# A nanobody against a bacterial DUF1064 protein

## The starting design

The starting design was a 122-residue nanobody that set all three of its binding loops, the CDRs, against a helix and the following loop of a bacterial DUF1064 domain-containing protein. All structures and effects on binding described here were computed, and none has been tested experimentally.

Target sequence: MSKYFNVKTELHGVTFASQKEAGRYQELLWMQRAGFVRNIELQPRYDLVVNGKKCGFYKADFRYEDAKTGNAVVEDVKNENTRTAVFALKKKLVKALYDIDIVEVY

Starting nanobody: QVQLVESGGGSAQPGGSLRLSCAVSGSDFSIITLGWFRQAPGKQRELVARIEVDDGEINYADSVKGRFTISRDNGWNTVYLQSNSLKPEDSAVYYCNVIAIILPELRVKEYWGQGTQVTVSS

The two are predicted to dock like this:
């Protein structure tokens, strides 16, 4: 298993905040080539709007479609230092507002 | 899970040949690459030869080009390394290596065999 830790890297003309994020993108590209995922989207944004008032936003690392199920998968690449209380709250809000279970990729 | 079992190692004289085999087994995976690495005592593990499944592209280390040939069966259940014109510097433990997509989790993992010793007399 290859690990990349908080070192910026460029992959296929895209710059990532860490080698770990870039590594996951390469994995997703392999899976897309093989037909297991499609419509890979970088940095998808979810506004956190409650009763018409914007309370913040959440930005994941990736969104893609599982080609077998047709379901969207939203991923965030994590390590121990990035799994914060604010992240945990925003993950719960995204579930409540969008019915999306953010997948944490360590 | 993917399991890898190497065979075919042993001793050879300089100029001789050995044929290494790696049996790939398991379930719920799709192979991205498969190949061979080697590690001599006191040295870092190095690529010998690798095949990419999607387009069949093969890469060899410069030190083995023209002498070693990587191949596989039609089902990708076995990968082979035909090692010709062996030299003492080819002596190493040879490892089968697979990079695979693990299903249904959509994760990529790298797998290694236990290794098979190749010894070329000096």
């Amino acid at each position: 298993m290859s690990k990349y830790f908080n070192v910026k890297t460029e992959l296929h003309g895209v710059t990532f905040a860490s080698q770990k994020e870039a590594g996951r993108y390469q994995e997703l590209l392999w899976m897309q080539r093989a037909g297991f995922v499609r419509n890979i989207e970088l940095q998808p944004r979810y506004d956190l709007v409650v009763n018409g008032k914007k309370c913040g936003f959440y930005k994941a690392d990736f969104r893609y479609e599982d080609a077998k199920t047709g379901n969207a998968v939203v991923e965030d690449v994590k390590n121990e230092n990035t799994r914060t209380a604010v992240f945990a709250l925003k993950k719960k809000l995204v579930k409540a507002l969008y019915d999306i279970d953010i997948v944490e990729v360590y | 899970q993917v399991q890898l079992v190497e065979s075919g190692g042993g001793s050879a004289q300089p100029g001789g040949s050995l044929r290494l085999s790696c049996a790939v087994s398991g379930s719920d995976f799709s192979i991205i690459t498969l190949g061979w690495f080697r590690q001599a005592p006191g040295k870092q593990r190095e690529l010998v030869a690798r095949i990419e499944v999607d387009d069949g592209e093969i890469n060899y280390a410069d030190s083995v080009k023209g002498r070693f040939t990587i191949s596989r069966d039609n089902g990708w259940n076995t990968v082979y390394l035909q090692s010709n014109s062996l030299k003492p510097e080819d002596s190493a433990v040879y490892y089968c290596n697979v990079i695979a997509i693990i299903l249904p989790e959509l994760r990529v993992k790298e797998y290694w065999g236990q290794g098979t010793q190749v010894t070329v007399s000096s």

Residues are numbered sequentially along each chain, without an antibody numbering scheme. From CDR1, Ser30 lay against target Phe36 and Ile32 against target Trp30. From CDR2, Asp54 formed a salt bridge with target Arg33. CDR3 supplied Ile101, Leu103, Leu106 and Val108, which together covered target Glu27, Trp30, Met31, Phe36 and Val37, while its Arg107 sat near target Arg24.

Each round made mutations in the best design so far, the parent, and was judged against it. Mutated positions always belong to the nanobody.

## Around target Trp30, Arg33 and Phe36

Round 1 put asparagine in place of Ile101 and lysine in place of Leu103. Both original residues touched target Phe36, and Ile101 also met Met31. The variant was a far poorer predicted binder, with no dependable position on the target. Polar groups are costly to bury without partners, which probably made them poor substitutes on this greasy patch.

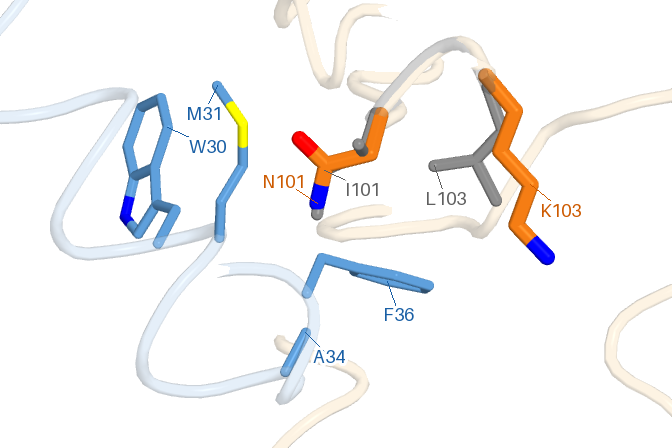
Asparagine in place of Ile101 and lysine in place of Leu103, overlaid on the parent's pose near target Met31 and Phe36, with old side chains gray, new ones orange and target residues blue. Only one of the repeated predictions is pictured each time, with dashes for its possible hydrogen bonds; the text follows the consensus of the predictions, so the two can differ.

Round 2 tried arginine in place of Ile32, which rested on target Trp30, and glutamine in place of Asp54, the partner of target Arg33. The pair was predicted to impair binding severely, and the complex could not be modeled reliably. Trading a compact hydrocarbon for a long cation, while removing a negative charge near target Arg33, may have been responsible.

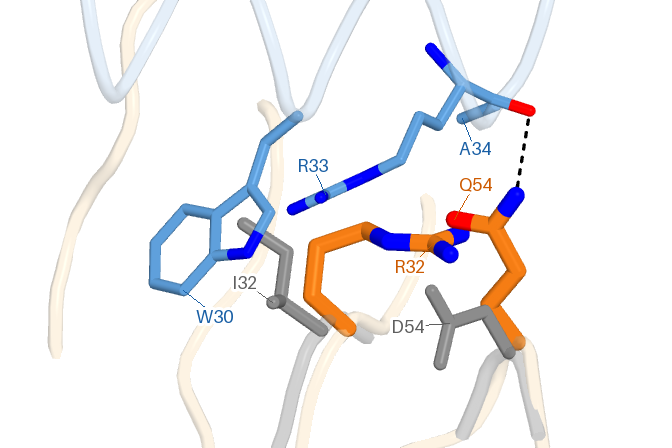
Arginine in place of Ile32 and glutamine in place of Asp54, near target Trp30 and Arg33.

Round 3 introduced lysine in place of Ile99, which only grazed target Trp30, and valine in place of Leu103, on target Phe36. This variant ranked better and became the parent. Lys99 lay against Trp30, Val103 still met Phe36, and the nanobody's Leu106 now reached Phe36 too. Lysine's long carbon chain can rest on an aromatic ring with its charge left in water, a plausible advantage, although neither mutation was tested alone.

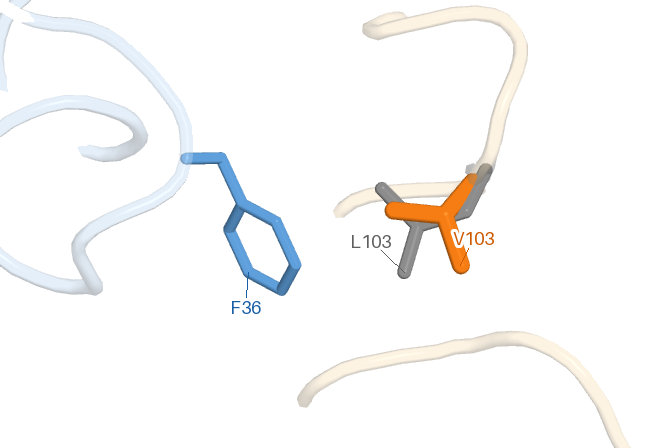
Valine in place of Leu103, beside target Phe36.

Round 4 placed glutamine in place of Asp54, salt-bridged to target Arg33, and leucine in place of Val103, against target Phe36. The combination was predicted to improve binding, and it became the new parent, retaining Lys99. Gln54 touched both Trp30 and Arg33, donated a hydrogen bond to the Trp30 backbone, and used its own backbone to bond with Arg33. Leu103 kept the Phe36 contact, while Leu106 lost it. The new hydrogen bonds may have outweighed the salt bridge, and they made Arg32 the likelier liability in round 2.

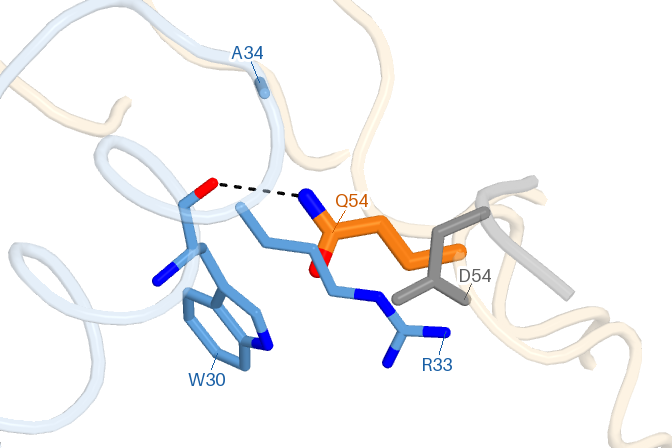
Glutamine in place of Asp54, near target Trp30, Arg33 and Ala34.

Round 5 tested glutamine in place of Ile32, on target Trp30, with phenylalanine in place of Leu103, on target Phe36. The result ranked far worse and had no trustworthy pose. An amide may have covered the tryptophan poorly, or a rigid ring may not have fitted where leucine and valine had.

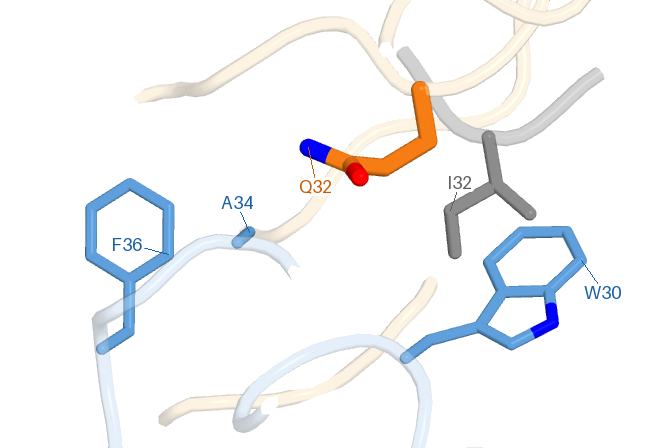
Glutamine in place of Ile32, near target Trp30, Ala34 and Phe36.

## The CDR3 tip and the neighboring loops

Round 6 brought tyrosine in place of Leu103 and glutamine in place of Leu106. The former leucine met target Phe36. The latter touched target Met31, Val37 and, in this parent, Asp66, and its backbone hydrogen-bonded to Arg24. The mutations were predicted to destabilize the complex greatly.

The nanobody shifted. Tyr103 hardly reached Phe36, and Gln106 kept Arg24 and Met31 but lost Val37 and Asp66. Gln54 lost its hydrogen bonds and its contact with Trp30. Binder Ile32 and Gln54 now touched target Ala34, and binder Asp55 paired with Arg33, but these gains apparently could not make up for the disturbed fit.

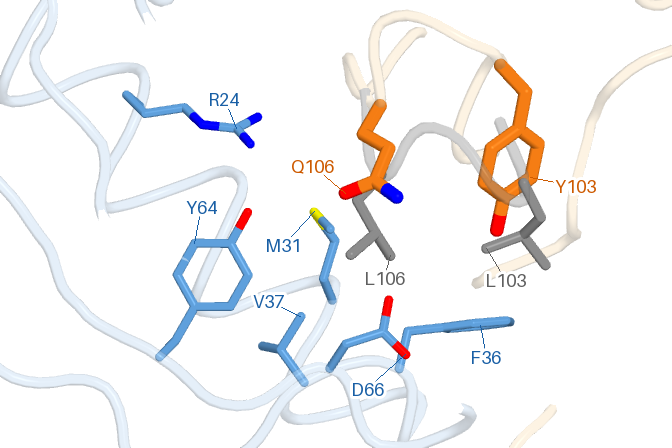
Tyrosine in place of Leu103 and glutamine in place of Leu106, near target Arg24, Met31, Phe36 and Val37.

Round 7 used tryptophan in place of Asp55, a CDR2 residue just brushing target Arg33, and methionine in place of Val108, which in this parent lay against target Glu27. The variant was a much poorer predicted binder. Trp55 hydrogen-bonded to the Arg33 backbone and Met108 reached Trp30 as well as Glu27, but Gln54 lost its hydrogen bonds. The added bulk may have displaced interactions more valuable than those it created.

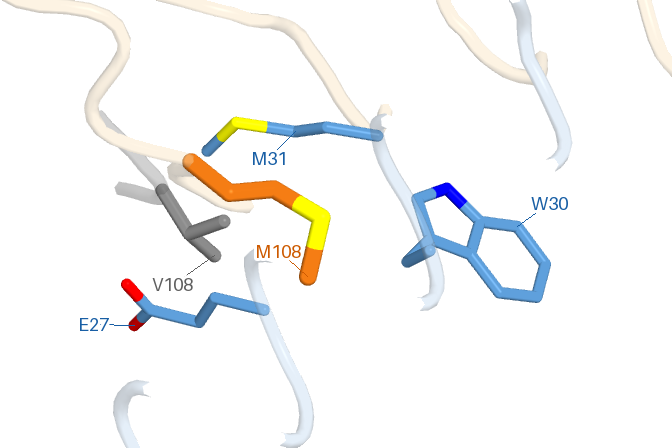
Methionine in place of Val108, near target Glu27, Trp30 and Met31.

Round 8 again put tryptophan in place of Asp55, at the edge of target Arg33, now with asparagine in place of Arg107, which faced the like charge of target Arg24. This was predicted to be very harmful, and no reliable complex emerged. Any relief of charge repulsion was not enough. Trp55, shared with round 7, was a suspect, though Arg107 may also have mattered.

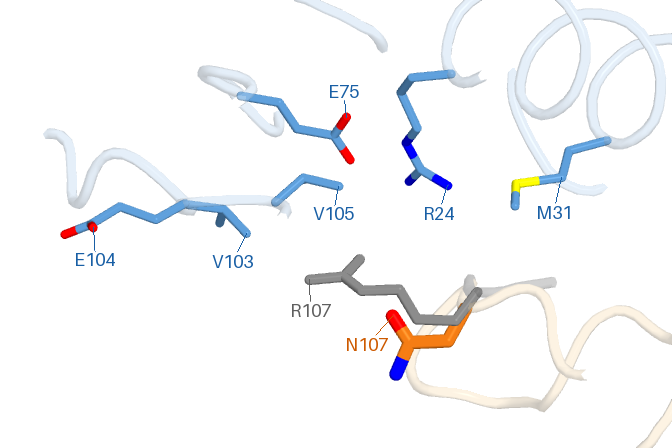
Asparagine in place of Arg107, near target Arg24, Glu75 and Glu104.

Round 9 changed two neighbors of target Phe36, with aspartate in place of Ser30 and phenylalanine in place of Leu103. The design ranked far below the parent, and its placement was uncertain. A carboxylate beside a nonpolar ring could lose water without gaining a partner, and Phe103 had also been present in round 5.

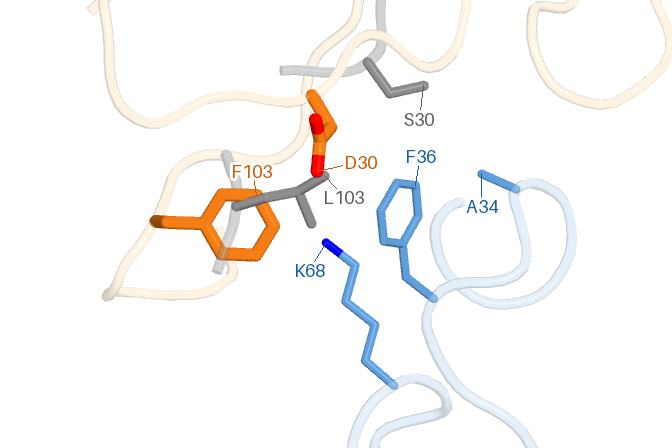
Aspartate in place of Ser30 and phenylalanine in place of Leu103, near target Ala34, Phe36 and Lys68.

Round 10 put methionine in place of Ile101, on target Met31 and Phe36, and glycine in place of Leu106, on target Met31, Val37 and Asp66. Together they were predicted to impair binding sharply.

Met101 kept isoleucine's partners and added Trp30, but Gly106 made only glancing contacts, and Lys99 came away from Trp30. Binder Glu105 took over the backbone bond to target Arg24, while binder Arg107 paired with target Glu27 and bonded to the backbone of target Tyr106. These polar gains probably did not replace the buried leucine, and glycine may also have loosened the loop.

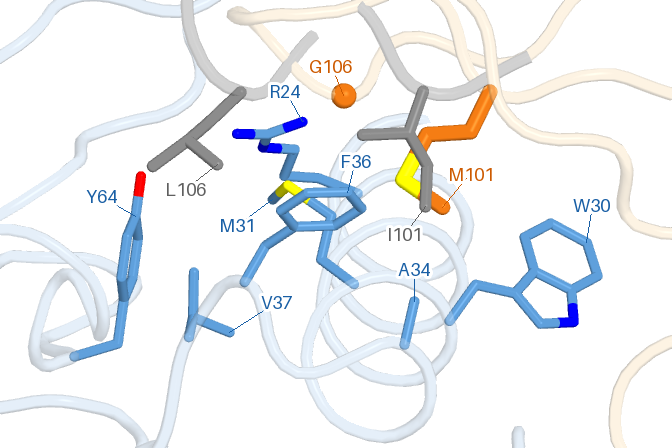
Methionine in place of Ile101 and glycine in place of Leu106, near target Trp30, Met31, Phe36 and Val37.

Round 11 combined glycine in place of Asp55, marginally in contact with target Arg33, and valine in place of Leu103, on target Phe36. The pair was predicted to be harmless, ranking about level with the parent, which was kept. Gly55 still skimmed Arg33 and Val103 still met Phe36. This suggested that Asp55 contributed little and that either branched hydrocarbon served at 103.

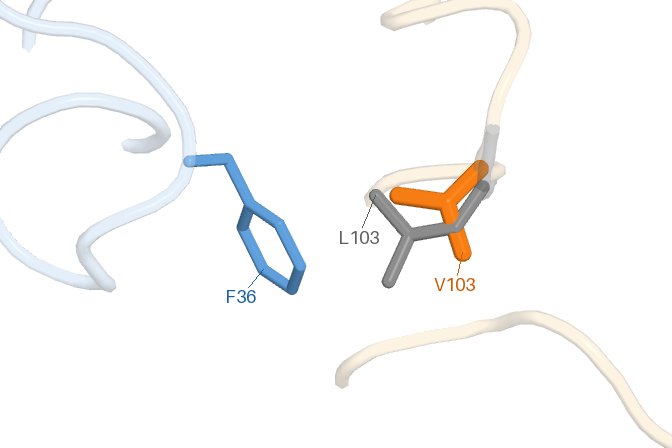
Valine in place of Leu103, next to target Phe36.

Round 12 tried tyrosine in place of Leu106, seated by target Met31, Val37 and Asp66, and lysine in place of Val108, beside target Glu27. The variant ranked far worse, without a credible pose. Lysine might have been expected to pair with the glutamate, but complementary charge helps only if the loop fits, and tyrosine may have been too large for leucine's site.

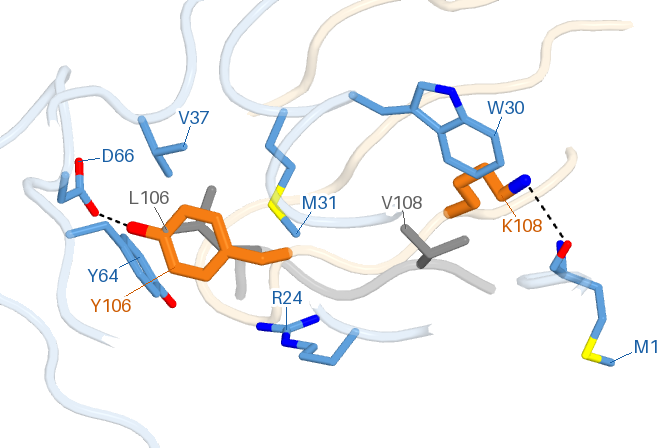
Tyrosine in place of Leu106 and lysine in place of Val108, near target Trp30, Met31, Val37 and Asp66.

Round 13 introduced methionine in place of Leu34, a CDR1 residue with no consistent target contact, and aspartate in place of Gln54, which hydrogen-bonded to target Trp30 and Arg33. The result was a poorer predicted binder. Met34 stayed out of the interface. Asp54 recovered its salt bridge but lacked glutamine's hydrogen bonds and Trp30 contact, and Leu106 parted from target Asp66. This agreed with round 4 in favoring glutamine, although an indirect effect of Met34 remained possible.

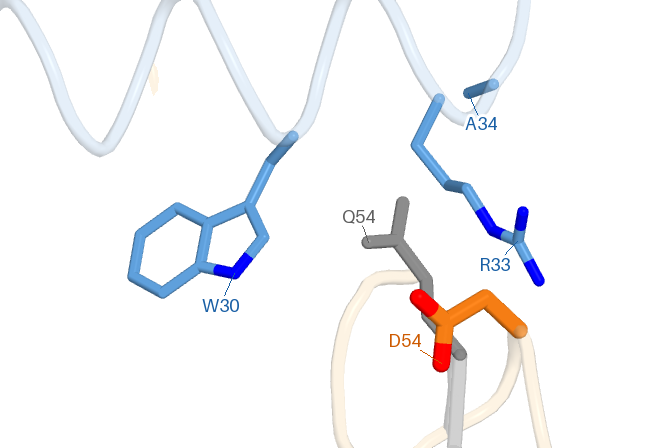
Aspartate in place of Gln54, near target Trp30, Arg33 and Ala34.

## Along the helix from target Arg24 to Met31

Round 14 placed glutamine in place of Ile101, against target Met31 and Phe36, and lysine in place of Arg107, near target Arg24. The mutations were predicted to destabilize the complex heavily, and no dependable pose was found. Lysine preserved the charge at 107, so the amide on the nonpolar patch seemed the likelier cause.

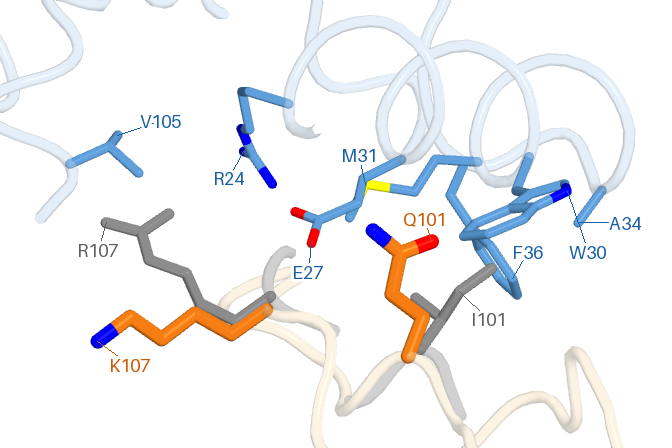
Glutamine in place of Ile101 and lysine in place of Arg107, overlaid on the parent's pose near target Arg24, Met31 and Phe36.

Round 15 tested tryptophan in place of Ile32, on target Trp30, and serine in place of Val108, on target Glu27. This design ranked much worse. Trp32 spanned Glu27 and Trp30, Ser108 hydrogen-bonded to Glu27, and Ile101 gained Trp30. However, Ile101 lost Phe36, Lys99 lost Trp30, and the backbone of Gln54 no longer bonded to Arg33. The large ring may have crowded its neighbors out of position.

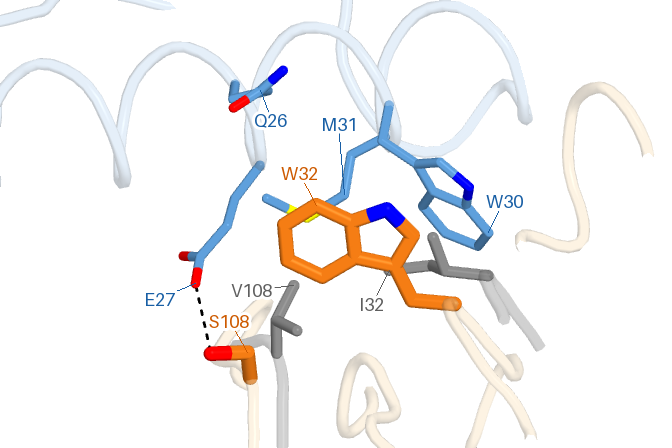
Tryptophan in place of Ile32 and serine in place of Val108, near target Gln26, Glu27 and Trp30.

Round 16 brought tyrosine in place of Glu52, a CDR2 residue without a lasting target contact, and tryptophan in place of Val108, next to target Glu27. The pair was predicted to be highly harmful, and the nanobody could not be placed with confidence. There may have been too little room for tryptophan against the helix, but no contacts were available to show this.

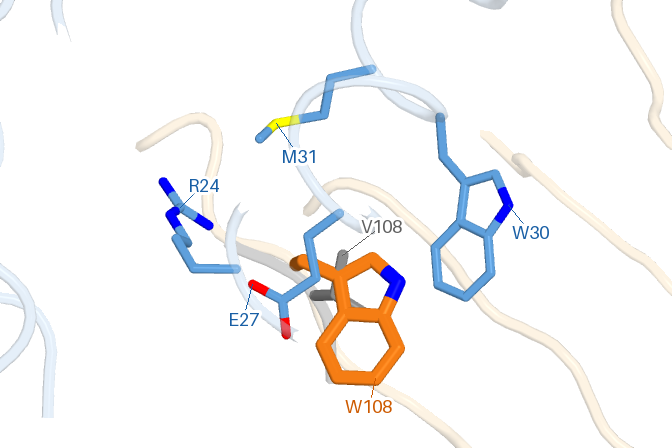
Tryptophan in place of Val108, near target Arg24, Glu27, Trp30 and Met31.

Round 17 used isoleucine in place of Leu106, which touched target Met31, Val37 and Asp66, and glutamine in place of Val108, by target Glu27. It gave a far poorer predicted binder with an unresolved pose. Isoleucine branches closer to the backbone than leucine, so it could have altered the loop despite being equally greasy. Losing the compact valine could equally have been the cause.

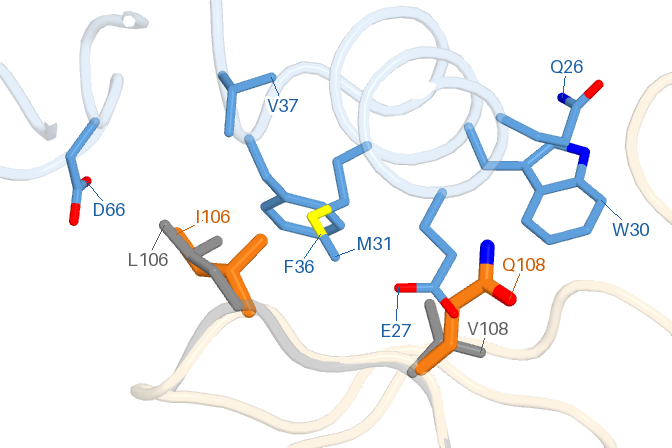
Isoleucine in place of Leu106 and glutamine in place of Val108, overlaid on the parent's pose near target Glu27, Met31 and Val37.

Round 18 put alanine in place of Arg50, a CDR2 residue with no regular target contact, and tryptophan in place of Ile101, on target Met31 and Phe36. These were predicted to impair binding greatly, and the model offered no reliable arrangement. Tryptophan may have overfilled the site, or Arg50 may have supported the nanobody's own loops.

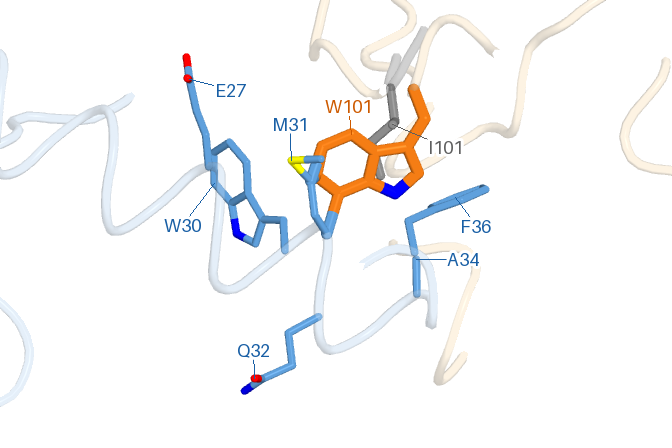
Tryptophan in place of Ile101, near target Trp30, Met31, Ala34 and Phe36.

Round 19 paired threonine in place of Arg50, again clear of the target, with leucine in place of Ile101, on target Met31 and Phe36. The variant ranked far worse and lacked a convincing pose. The parent's contacts did not explain so large a loss. Either position 101 required isoleucine's exact shape, or Arg50 mattered indirectly.

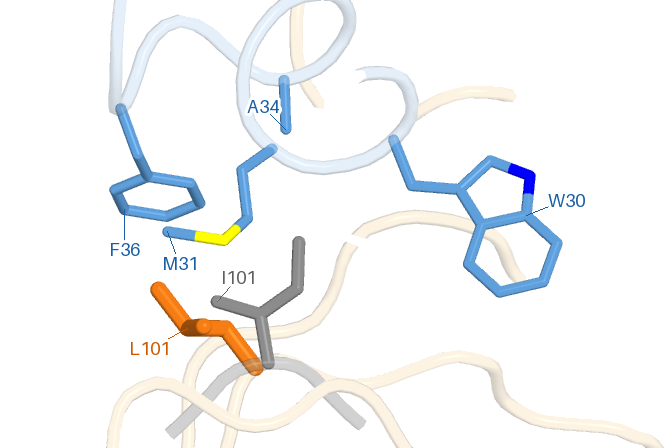
Leucine in place of Ile101, near target Trp30, Met31, Ala34 and Phe36.

## The resulting complex

The best design was the one from round 4. It differed from the start only by glutamine in place of Asp54 and lysine in place of Ile99, both touching target Trp30. It was a far better predicted binder than the starting nanobody, with an interface modeled at moderate confidence.

Final nanobody: QVQLVESGGGSAQPGGSLRLSCAVSGSDFSIITLGWFRQAPGKQRELVARIEVQDGEINYADSVKGRFTISRDNGWNTVYLQSNSLKPEDSAVYYCNVKAIILPELRVKEYWGQGTQVTVSS

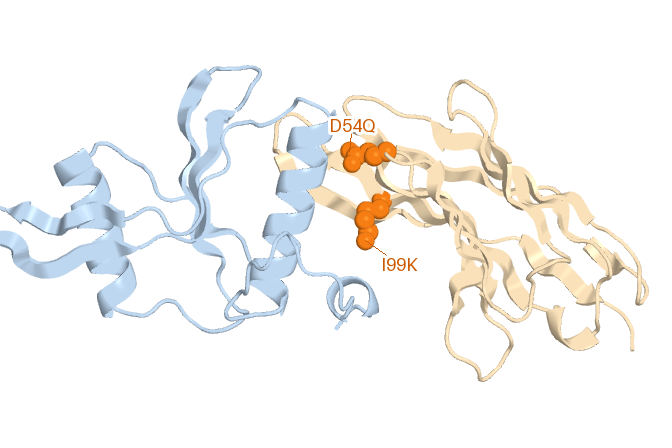
The whole final complex, with the target pale blue, the nanobody pale orange and the side chains that differ from the start shown as orange spheres.

## What the target wants

The predictions favored close-fitting aliphatic side chains over target Trp30, Met31, Phe36 and Val37. In the nanobody, that meant isoleucine at 32 and 101, leucine at 106, and leucine or valine at 103, with a small serine at 30 and a compact valine at 108 beside target Glu27. At the rim, they favored lysine at 99 lying along Trp30, and glutamine at 54 bonding to the helix backbone over an aspartate paired with Arg33.

They disfavored polar or charged replacements within the nonpolar patch, loss of the side chain at 106, and added aromatic bulk, including at 55, where glycine was tolerated. New hydrogen bonds or salt bridges did not help variants that lost existing packing or the bonds made by Gln54. Even conservative replacements at 101 and 106 appeared only in much poorer predicted binders, as did replacements of Arg50, Glu52 and Arg107, so those residues are best retained. Because every round changed two positions, these preferences remain inferences from pairs of mutations.